Biochemist: The target is UPF0102 protein GX429_07605, from Bacteroidota: MSAHNDIGNEGEERAQAFLREKGYKIRHTNWRTQKFELDIVAEKDGLLIVVEVKTRSTETFEHPKDAVTPKKIRKIVQATQEYILQNNWQGETRFDIISVIPSGQTFNIEHIEDAFLPPIN

The starting nanobody, numbered sequentially along its chain, is: QVQLQESGGGLVQAGESLRLSCAASGGTSRLIEMGWFRQAPGKEREFVASILVYYDITYAMDFVKGRFTISRDNSKNTLYLQMNSLKPEDTAVYYCAAQTGLSLINLLSTYAYWGQGTQVTVSS

Co-folded model of the target and the binder:
């Protein structure tokens, strides 16, 4: 594998490290079937936490939550349903977005919890 | 409190169709997931199908896949179960259920709100 096209892979590795530092237990990374894929599946405090990782270059994108289309959300939820069945998960689930943005010699990480559901007011 | 009321059950012959309805009222804006369960005499209640309210994403168990379709009318806060090609083994009391959490499938213990049930009887 060439290292020069691995910005996305580095972003995912940075997201995993961030989650581990915050006390998340990583269950799977890059979980794939013929139909489905999930970037990170983690757990914390009895929740299954499915994380979509967005790695951006120095060119800006709108808010990270806006980069996940309804079609993509549907695919992630469907993949998670399959994951839950295959792995016999017995709790509730949360969907998060982590955005990893290069900034000079470092990265800015934005973690949006409950990114796929509307606020409960 | 959230209240759920099922209707549409009845006696039909094998091969016929029924459409069950579940009217939801009282605090329904916090509902995240709704589903249908069924219980045949002498058997445990079993999950049939569910829908994520916000995204209209559905799941149905293999034993009804292709025959039953879950759907929801958001404007009427009504959940439906369209049951086609009914078989005698589909005979059961059907229950509507709802919750404010996200369990996606298969977890009776996470559904907090339940209807009274509607009887479906399929004769041979």
């Amino acid at each position: 594998m060439s290292a020069h096209n691995d910005i996305g892979n580095e972003g995912e590795e940075r997201a995993q490290a961030f989650l581990r530092e915050k006390g998340y237990k990583i269950r799977h990374t890059n979980w794939r079937t013929q139909k489905f894929e999930l970037d990170i599946v983690a757990e914390k405090d009895g929740l299954l936490i499915v994380v979509e990782v967005k790695t951006r270059s120095t060119e800006t994108f709108e808010h990270p939550k806006d980069a996940v289309t309804p079609k993509k959300i549907r695919k992630i939820v469907q993949a998670t349903q399959e994951y839950i069945l295959q792995n016999n998960w017995q709790g509730e689930t949360r969907f998060d977005i982590i955005s990893v943005i290069p900034s000079g010699q470092t990265f800015n990480i934005e973690h949006i919890e409950d990114a796929f559901l509307p606020p409960i007011n | 409190q959230v209240q759920l009321q099922e209707s549409g059950g009845g006696l039909v012959q094998a091969g016929e169709s029924l459409r069950l309805s579940c009217a939801a009222s009282g605090g329904t804006s916090r509902l995240i997931e709704m589903g249908w369960f069924r219980q045949a005499p002498g058997k445990e209640r079993e999950f049939v199908a569910s829908i994520l309210v916000y995204y209209d994403i559905t799941y149905a168990m293999d034993f009804v896949k292709g025959r039953f379709t879950i759907s929801r009318d958001n404007s009427k806060n009504t959940l439906y179960l369209q049951m086609n090609s009914l078989k005698p083994e589909d005979t059961a009391v059907y229950y509507c259920a709802a919750q404010t959490g996200l369990s996606l499938i298969n977890l009776l213990s996470t559904y907090a709100y339940w209807g009274q049930g509607t009887q479906v009887t399929v004769s041979s």

Structural biologist: All the structures and binding effects here are computed estimates, which only experiments could confirm.

Biochemist: The first round is Tyr59→Trp/Ser103→Gln. The nanobody's Tyr59, in CDR2, rests against target Leu85, while Ser103, in CDR3, grazes target Ile84 and Gly91. Describe the predicted binding consequence.

Structural biologist: Decline. The variant has no reliable docked position, so its contacts can't be read. Both side chains grow and might crowd the interface, but neither can be singled out.

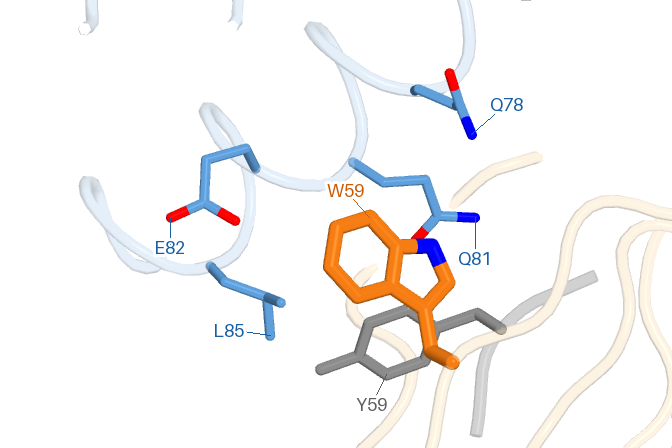
Tyr59→Trp near target Gln81, Glu82 and Leu85, with the old side chain gray, the new one orange and target residues blue. In every panel, a dashed line is a polar contact in that particular model; a bond that most other predictions lack is treated as absent in the text.

Biochemist: Next is Arg30→Glu/Tyr54→Arg. Arg30, in CDR1, has no consistent target contact; Tyr54, in CDR2, lies against target Pro118. Would you keep this variant or drop it?

Structural biologist: Drop it; predicted binding suffers, and its placement is uncertain. Aromatic rings stack well on proline, so losing that ring is a plausible cause, though the charge reversal at 30 may contribute.

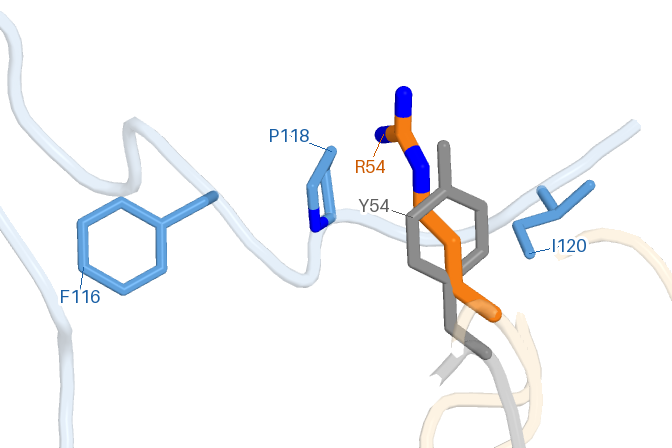
Tyr54→Arg beside target Phe116, Pro118 and Ile120.

Biochemist: In CDR3, Leu102 touches target Thr93 and Phe95, with a backbone-to-backbone hydrogen bond to Thr93, and Ile105 touches target Leu85. What's the verdict on Leu102→Phe/Ile105→Met?

Structural biologist: Favourable: predicted binding improves, making this the incumbent, our best so far. Phe102 keeps those contacts and adds target Phe116, Met105 meets target Ile84 instead of Leu85, and the nanobody's Ile32 reaches target Pro118. Fuller hydrophobic packing probably helps, though the mutations share the credit.

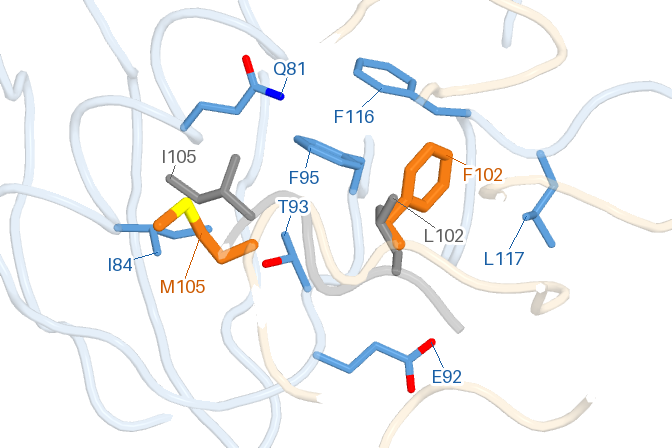
Leu102→Phe/Ile105→Met among target Ile84, Thr93, Phe95 and Phe116.

Biochemist: Back to Tyr54, against target Pro118. Should I expect Tyr54→Phe to boost binding?

Structural biologist: No, expect about the same, so tyrosine stays. Phenylalanine still lies against Pro118, suggesting that the ring does the work and the hydroxyl adds little.

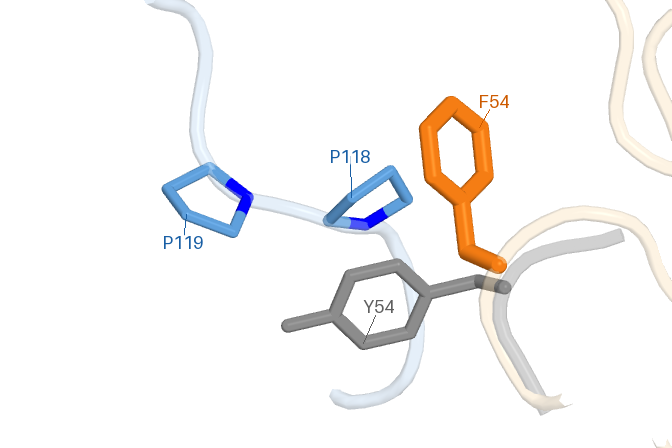
Tyr54→Phe beside target Pro118 and Pro119.

Biochemist: Phe102 now contacts target Thr93, Phe95 and Phe116. Would the nanobody bind better or worse after Phe102→Trp?

Structural biologist: Worse, the prediction says. Tryptophan keeps those contacts and the backbone bond, adding target Val77 and Leu117, while the nanobody's Thr110 loses target Glu92. The contacts don't clearly explain the decline, but touching more evidently needn't mean fitting better.

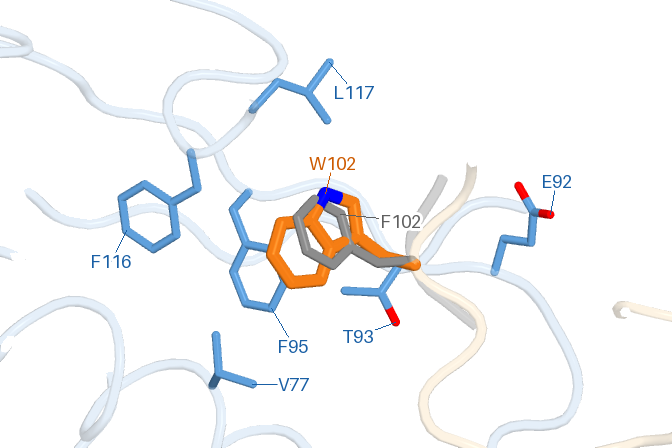
Phe102→Trp among target Val77, Thr93, Phe95, Phe116 and Leu117.

Biochemist: Now Phe102→Leu/Thr110→Glu. Phe102 sits in that same patch, and Thr110, also in CDR3, touches target Glu92. A verdict on the predicted consequence?

Structural biologist: Decline. It's large, and no dependable binding mode emerges. Leucine gives up the aromatic ring, but the starting design docked with leucine there, so I also suspect repulsion between Glu110 and target Glu92. This round can't separate them.

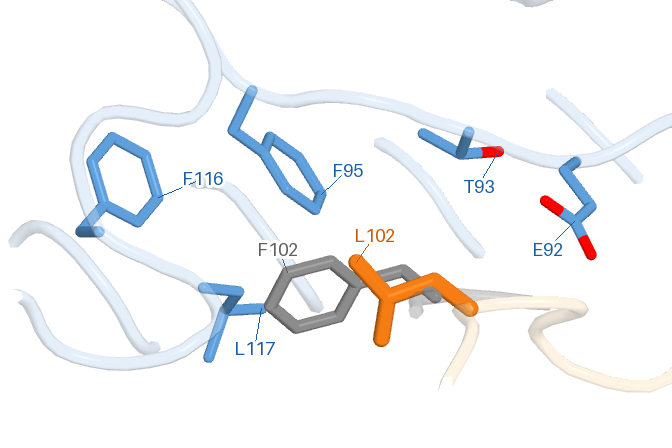
Phe102→Leu near target Glu92, Thr93, Phe95 and Phe116.

Biochemist: Ser103 only brushes target Ile84 and Gly91. Would you keep Ser103→Arg or drop it?

Structural biologist: Keep it; predicted binding improves, and it becomes the incumbent. Arg103 lies along target Glu92, Thr93 and Arg94, forming salt bridges with Glu92 and Asp114. Reaching those acidic groups probably helps, but the whole pose also shifts. The nanobody's Ser29 gains a backbone bond to target Asn121, and its Tyr55 and Ile57 gain target Val77 and Gln78, respectively. Its Ile32 and Leu52 lose contacts.

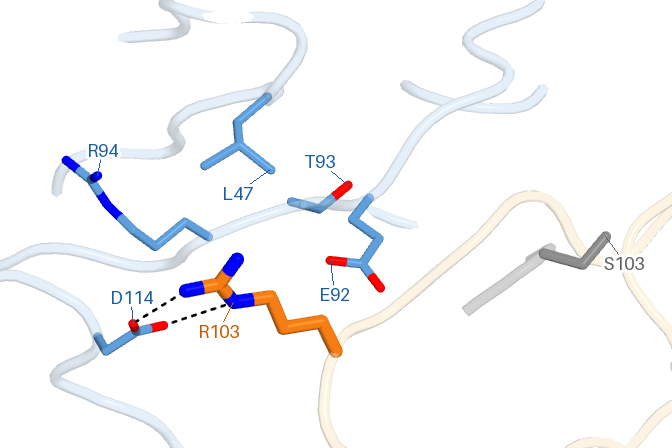
Ser103→Arg near target Glu92, Arg94 and Asp114, with the old binder laid onto the new pose.

Biochemist: Asn106, in CDR3, touches target Ile84 and hydrogen-bonds to the backbone of target Trp89. What's the verdict on Asn106→Thr?

Structural biologist: Unfavourable, with weaker predicted binding. Threonine only skims target Ile84, Trp89 and Gly91, and the pose moves, undoing the gains at the nanobody's Ser29, Tyr55 and Ile57. The shorter side chain probably can't reach the backbone as asparagine's amide does.

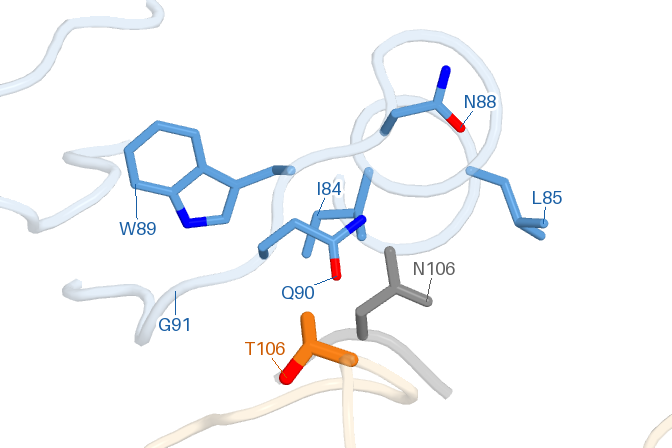
Asn106→Thr beside target Ile84, Trp89 and Gly91.

Biochemist: In the incumbent, Tyr54 covers target Pro118 and Pro119. Should I expect Tyr54→Lys to boost binding?

Structural biologist: No, expect a steep decline, with no trustworthy docking. Since phenylalanine is tolerated here, the likely problem is replacing a flat ring on the prolines with a flexible, charged chain.

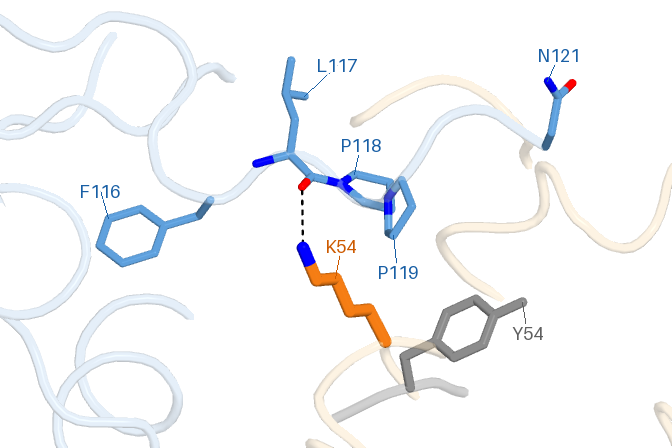
Tyr54→Lys near target Phe116, Pro118 and Pro119.

Biochemist: Its neighbour Tyr55 leans on target Ile73 and Val77, and its backbone hydrogen-bonds to target Arg74. Better or worse binding after Tyr55→Glu?

Structural biologist: Much worse, by prediction, and the complex is poorly defined. Arg74 might seem to invite an acid, but the tyrosine side chain covers hydrophobic helix residues, where a carboxylate is probably costly to bury.

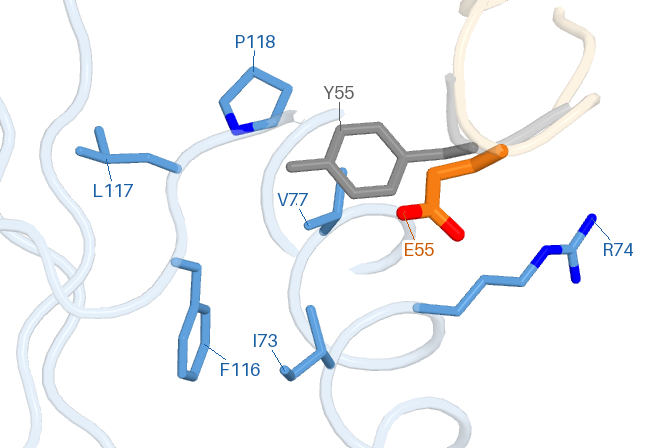
Tyr55→Glu near target Ile73, Arg74 and Val77, with the variant laid onto the earlier design's pose.

Biochemist: Leu104, in CDR3, nestles against target Thr80, Ile84 and Phe95, and in this pose shares a backbone hydrogen bond with target Thr93. Sum up the predicted effect of Leu104→Phe.

Structural biologist: Decline. A large one: the ring adds target Val77 and Gln81, but the backbone bond to Thr93 disappears, as does the bond between the nanobody's Ser29 and target Asn121. The extra bulk may push the loop off the target's strand.

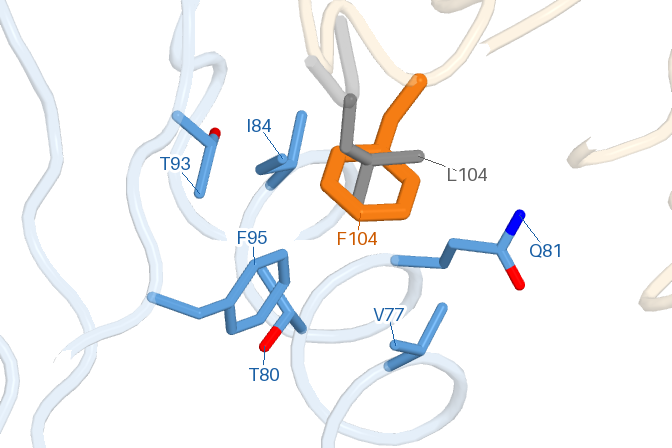
Leu104→Phe among target Val77, Thr80, Ile84, Thr93 and Phe95.

Biochemist: Phe102→Trp comes up again, now with Arg103 present and Phe102 resting on target Leu117 and Pro118. Keep it or drop it?

Structural biologist: Either way; predicted binding hardly shifts, so phenylalanine stays. Trp102 contacts target Asp114 and Pro118. The nanobody's Tyr59 gains a hydrogen bond to target Glu82, while its Ser29 and Tyr55 lose contacts, perhaps cancelling the gain. The same mutation can evidently fare differently in another pose.

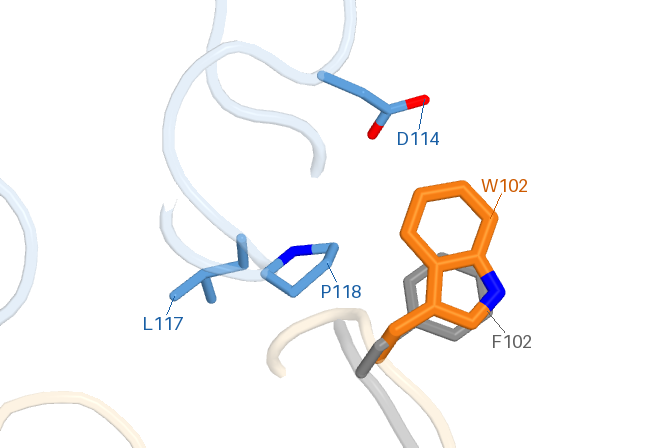
Phe102→Trp beside target Asp114, Leu117 and Pro118.

Biochemist: Leu108, in CDR3, sits against target Leu85. What's the verdict on Leu108→Met?

Structural biologist: Strongly unfavourable, with much weaker predicted binding. Methionine makes no lasting target contact, the pose shifts, and the nanobody's Tyr59 loses Leu85 too. Branched leucine may brace this pose better than flexible methionine, though that hardly explains so large a drop.

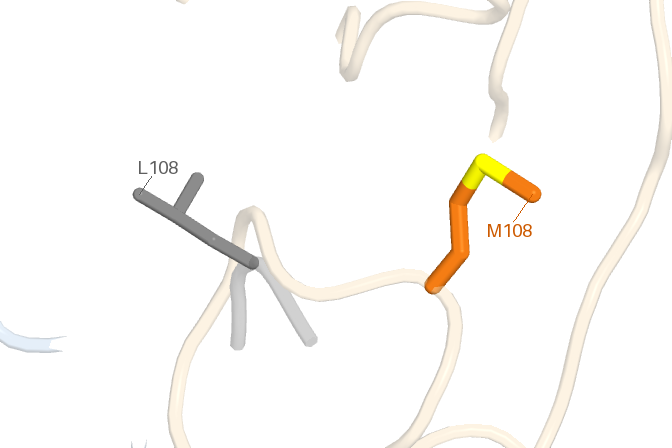
Leu108→Met, with the old binder laid onto the new pose and no target residue close enough to draw.

Biochemist: Next, Ile57→Gln/Asn106→Leu. Ile57, in CDR2, contacts target Arg74, Val77 and Gln78; Asn106 still touches target Ile84 and bonds to the Trp89 backbone. Should I expect a boost?

Structural biologist: No, expect a sharp decline, without a credible bound arrangement. Glutamine puts a polar group by Val77, and leucine's side chain cannot hydrogen-bond. Either or both could be responsible.

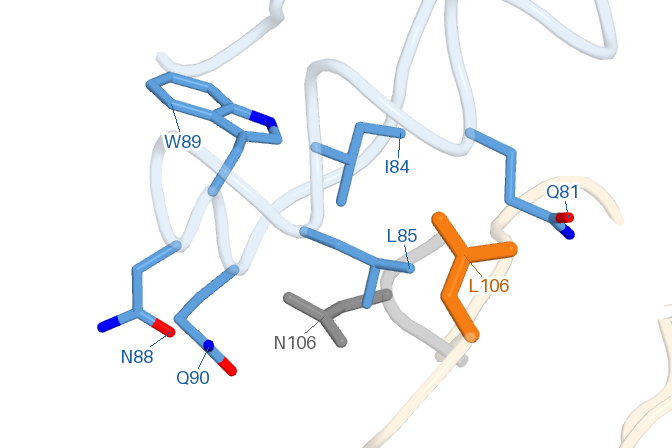
Asn106→Leu near target Ile84, Asn88 and Trp89, with the variant laid onto the earlier design's pose.

Biochemist: Glu33, in CDR1, makes only glancing contact with target Gln81. Would the nanobody bind better or worse after Glu33→Tyr?

Structural biologist: Better, as predicted here, and this becomes the incumbent. Tyr33 both rests against Gln81 and hydrogen-bonds to it. The pose shifts, bringing the nanobody's Phe102 against target Val77, Thr80 and Gln81. Its Arg103 gives up the salt bridge to target Glu92, and its Ser29 releases target Asn121, so the new packing seems to outweigh those losses.

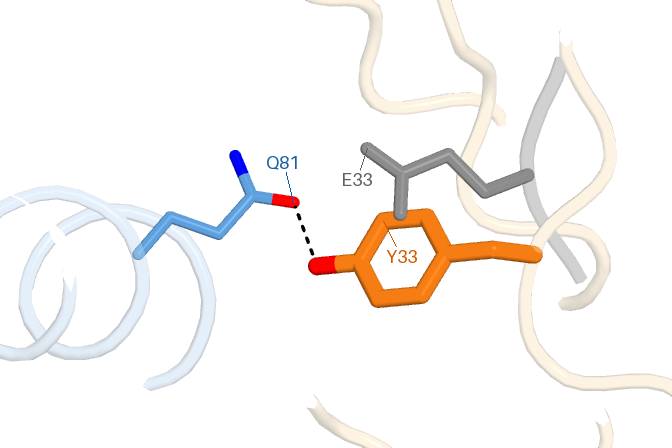
Glu33→Tyr beside target Gln81.

Biochemist: Now Tyr33→Arg/Ile57→Leu. Tyr33 holds target Gln81, and Ile57 lies on target Arg74, Val77 and Gln78. The predicted consequence?

Structural biologist: Decline. It's severe, leaving the docking unresolved. Arginine can hydrogen-bond but brings a charge and lacks tyrosine's ring, while leucine branches differently from isoleucine. Either might spoil the fit against the helix.

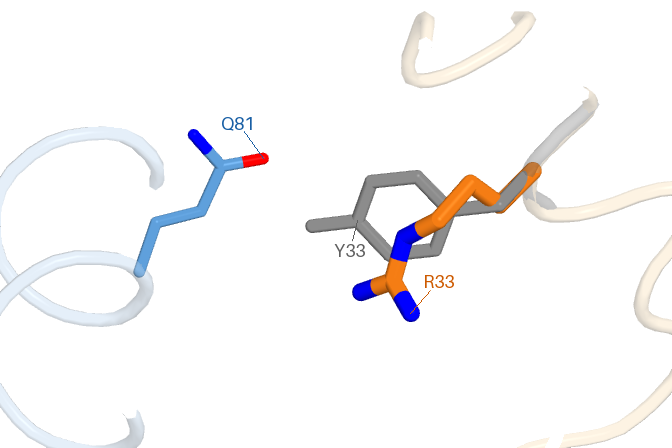
Tyr33→Arg beside target Gln81, with the variant laid onto the earlier design's pose.

Biochemist: In CDR2, Leu52 lightly touches target Val77 and Gln81, and Tyr54 lies on target Pro118. Would you keep Leu52→Thr/Tyr54→Lys or drop it?

Structural biologist: Drop it; predicted binding suffers badly, and no convincing complex emerges. Lys54 alone is very damaging in the earlier background, so it could account for this, leaving Thr52's effect unknown.

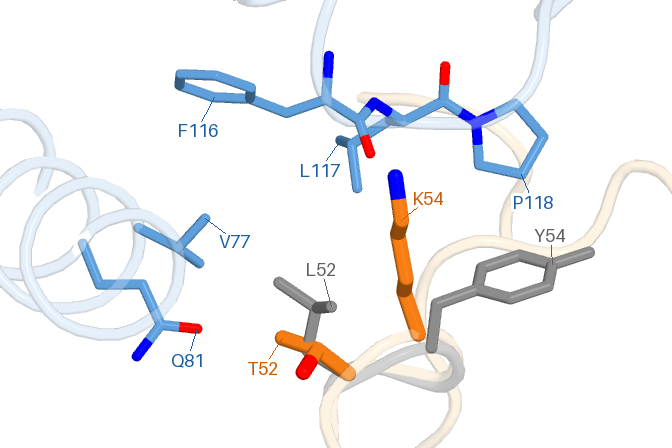
Leu52→Thr/Tyr54→Lys near target Val77, Gln81 and Pro118, with the variant laid onto the earlier design's pose.

Biochemist: Phe102 is now surrounded by target Val77, Thr80, Gln81, Ile84, Thr93, Phe95 and Leu117, with its backbone hydrogen-bonded to Thr93. What's the verdict on Phe102→Ile?

Structural biologist: Very unfavourable, with far weaker predicted binding. Isoleucine leaves that pocket and merely grazes target Leu117 and Pro118. The nanobody's Arg103 regains its salt bridge to target Glu92, but it and Leu104 lose target Gln90. A smaller, beta-branched side chain probably can't fill the space as the ring does.

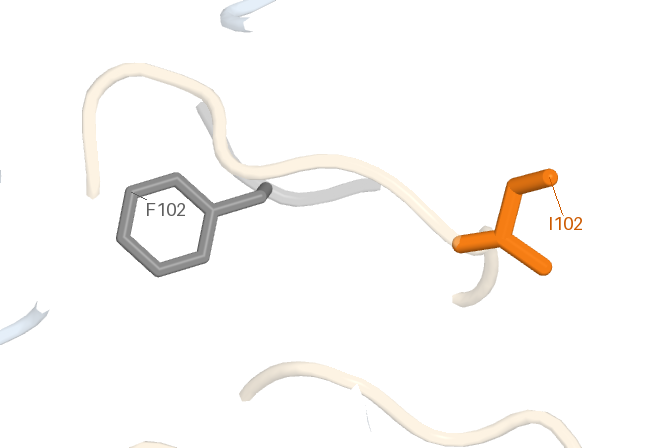
Phe102→Ile, with the old binder laid onto the new pose and no target residue close enough to draw.

Biochemist: Which design comes out best overall?

Structural biologist: The one carrying Glu33→Tyr/Leu102→Phe/Ser103→Arg/Ile105→Met. Its predicted binding is far better than the starting design's, though the modelled interface is only moderately confident. Its sequence is: QVQLQESGGGLVQAGESLRLSCAASGGTSRLIYMGWFRQAPGKEREFVASILVYYDITYAMDFVKGRFTISRDNSKNTLYLQMNSLKPEDTAVYYCAAQTGFRLMNLLSTYAYWGQGTQVTVSS

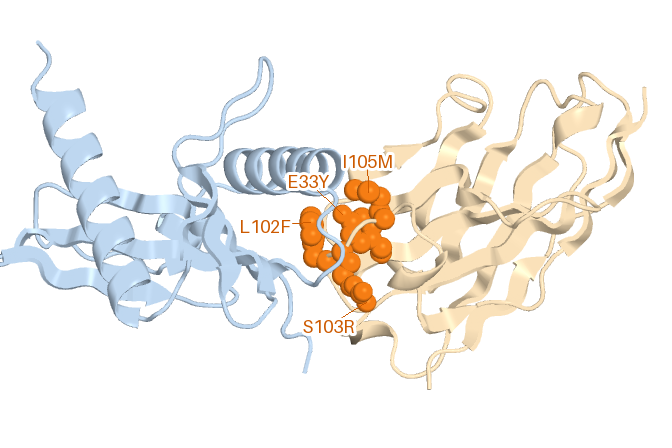
The final complex, with the target pale blue, the binder pale orange and side chains that differ from the start as orange spheres.

Biochemist: So what does this target want from a binder?

Structural biologist: The predictions favour hydrophobic coverage of its helix and neighbouring strand, supported by hydrogen bonds. At the centre, the nanobody's Phe102 fills the pocket between target Val77, Ile84, Phe95 and Leu117 and bonds to Thr93. Isoleucine does much worse there, and tryptophan brings no gain in either earlier pose.

Around it, the nanobody benefits from tyrosine at 33 against target Gln81, an aromatic ring at 54 on target Pro118, and Tyr55 and Ile57 against the helix near target Val77. Leu104, Met105 and Tyr59 cover the region around target Leu85. Arginine suits 103, although it ends up hydrogen-bonding to the target's Gln90 backbone, so its salt bridges may be dispensable.

The predictions argue against charged replacements for the rings at 54 and 55. In the pose where they are changed, they also favour keeping Leu104 over bulkier phenylalanine, Leu108 over methionine, and Asn106 with its backbone-reaching amide. Above all, they favour a side chain that fits and preserves hydrogen bonds to the target's backbone over one that simply touches more.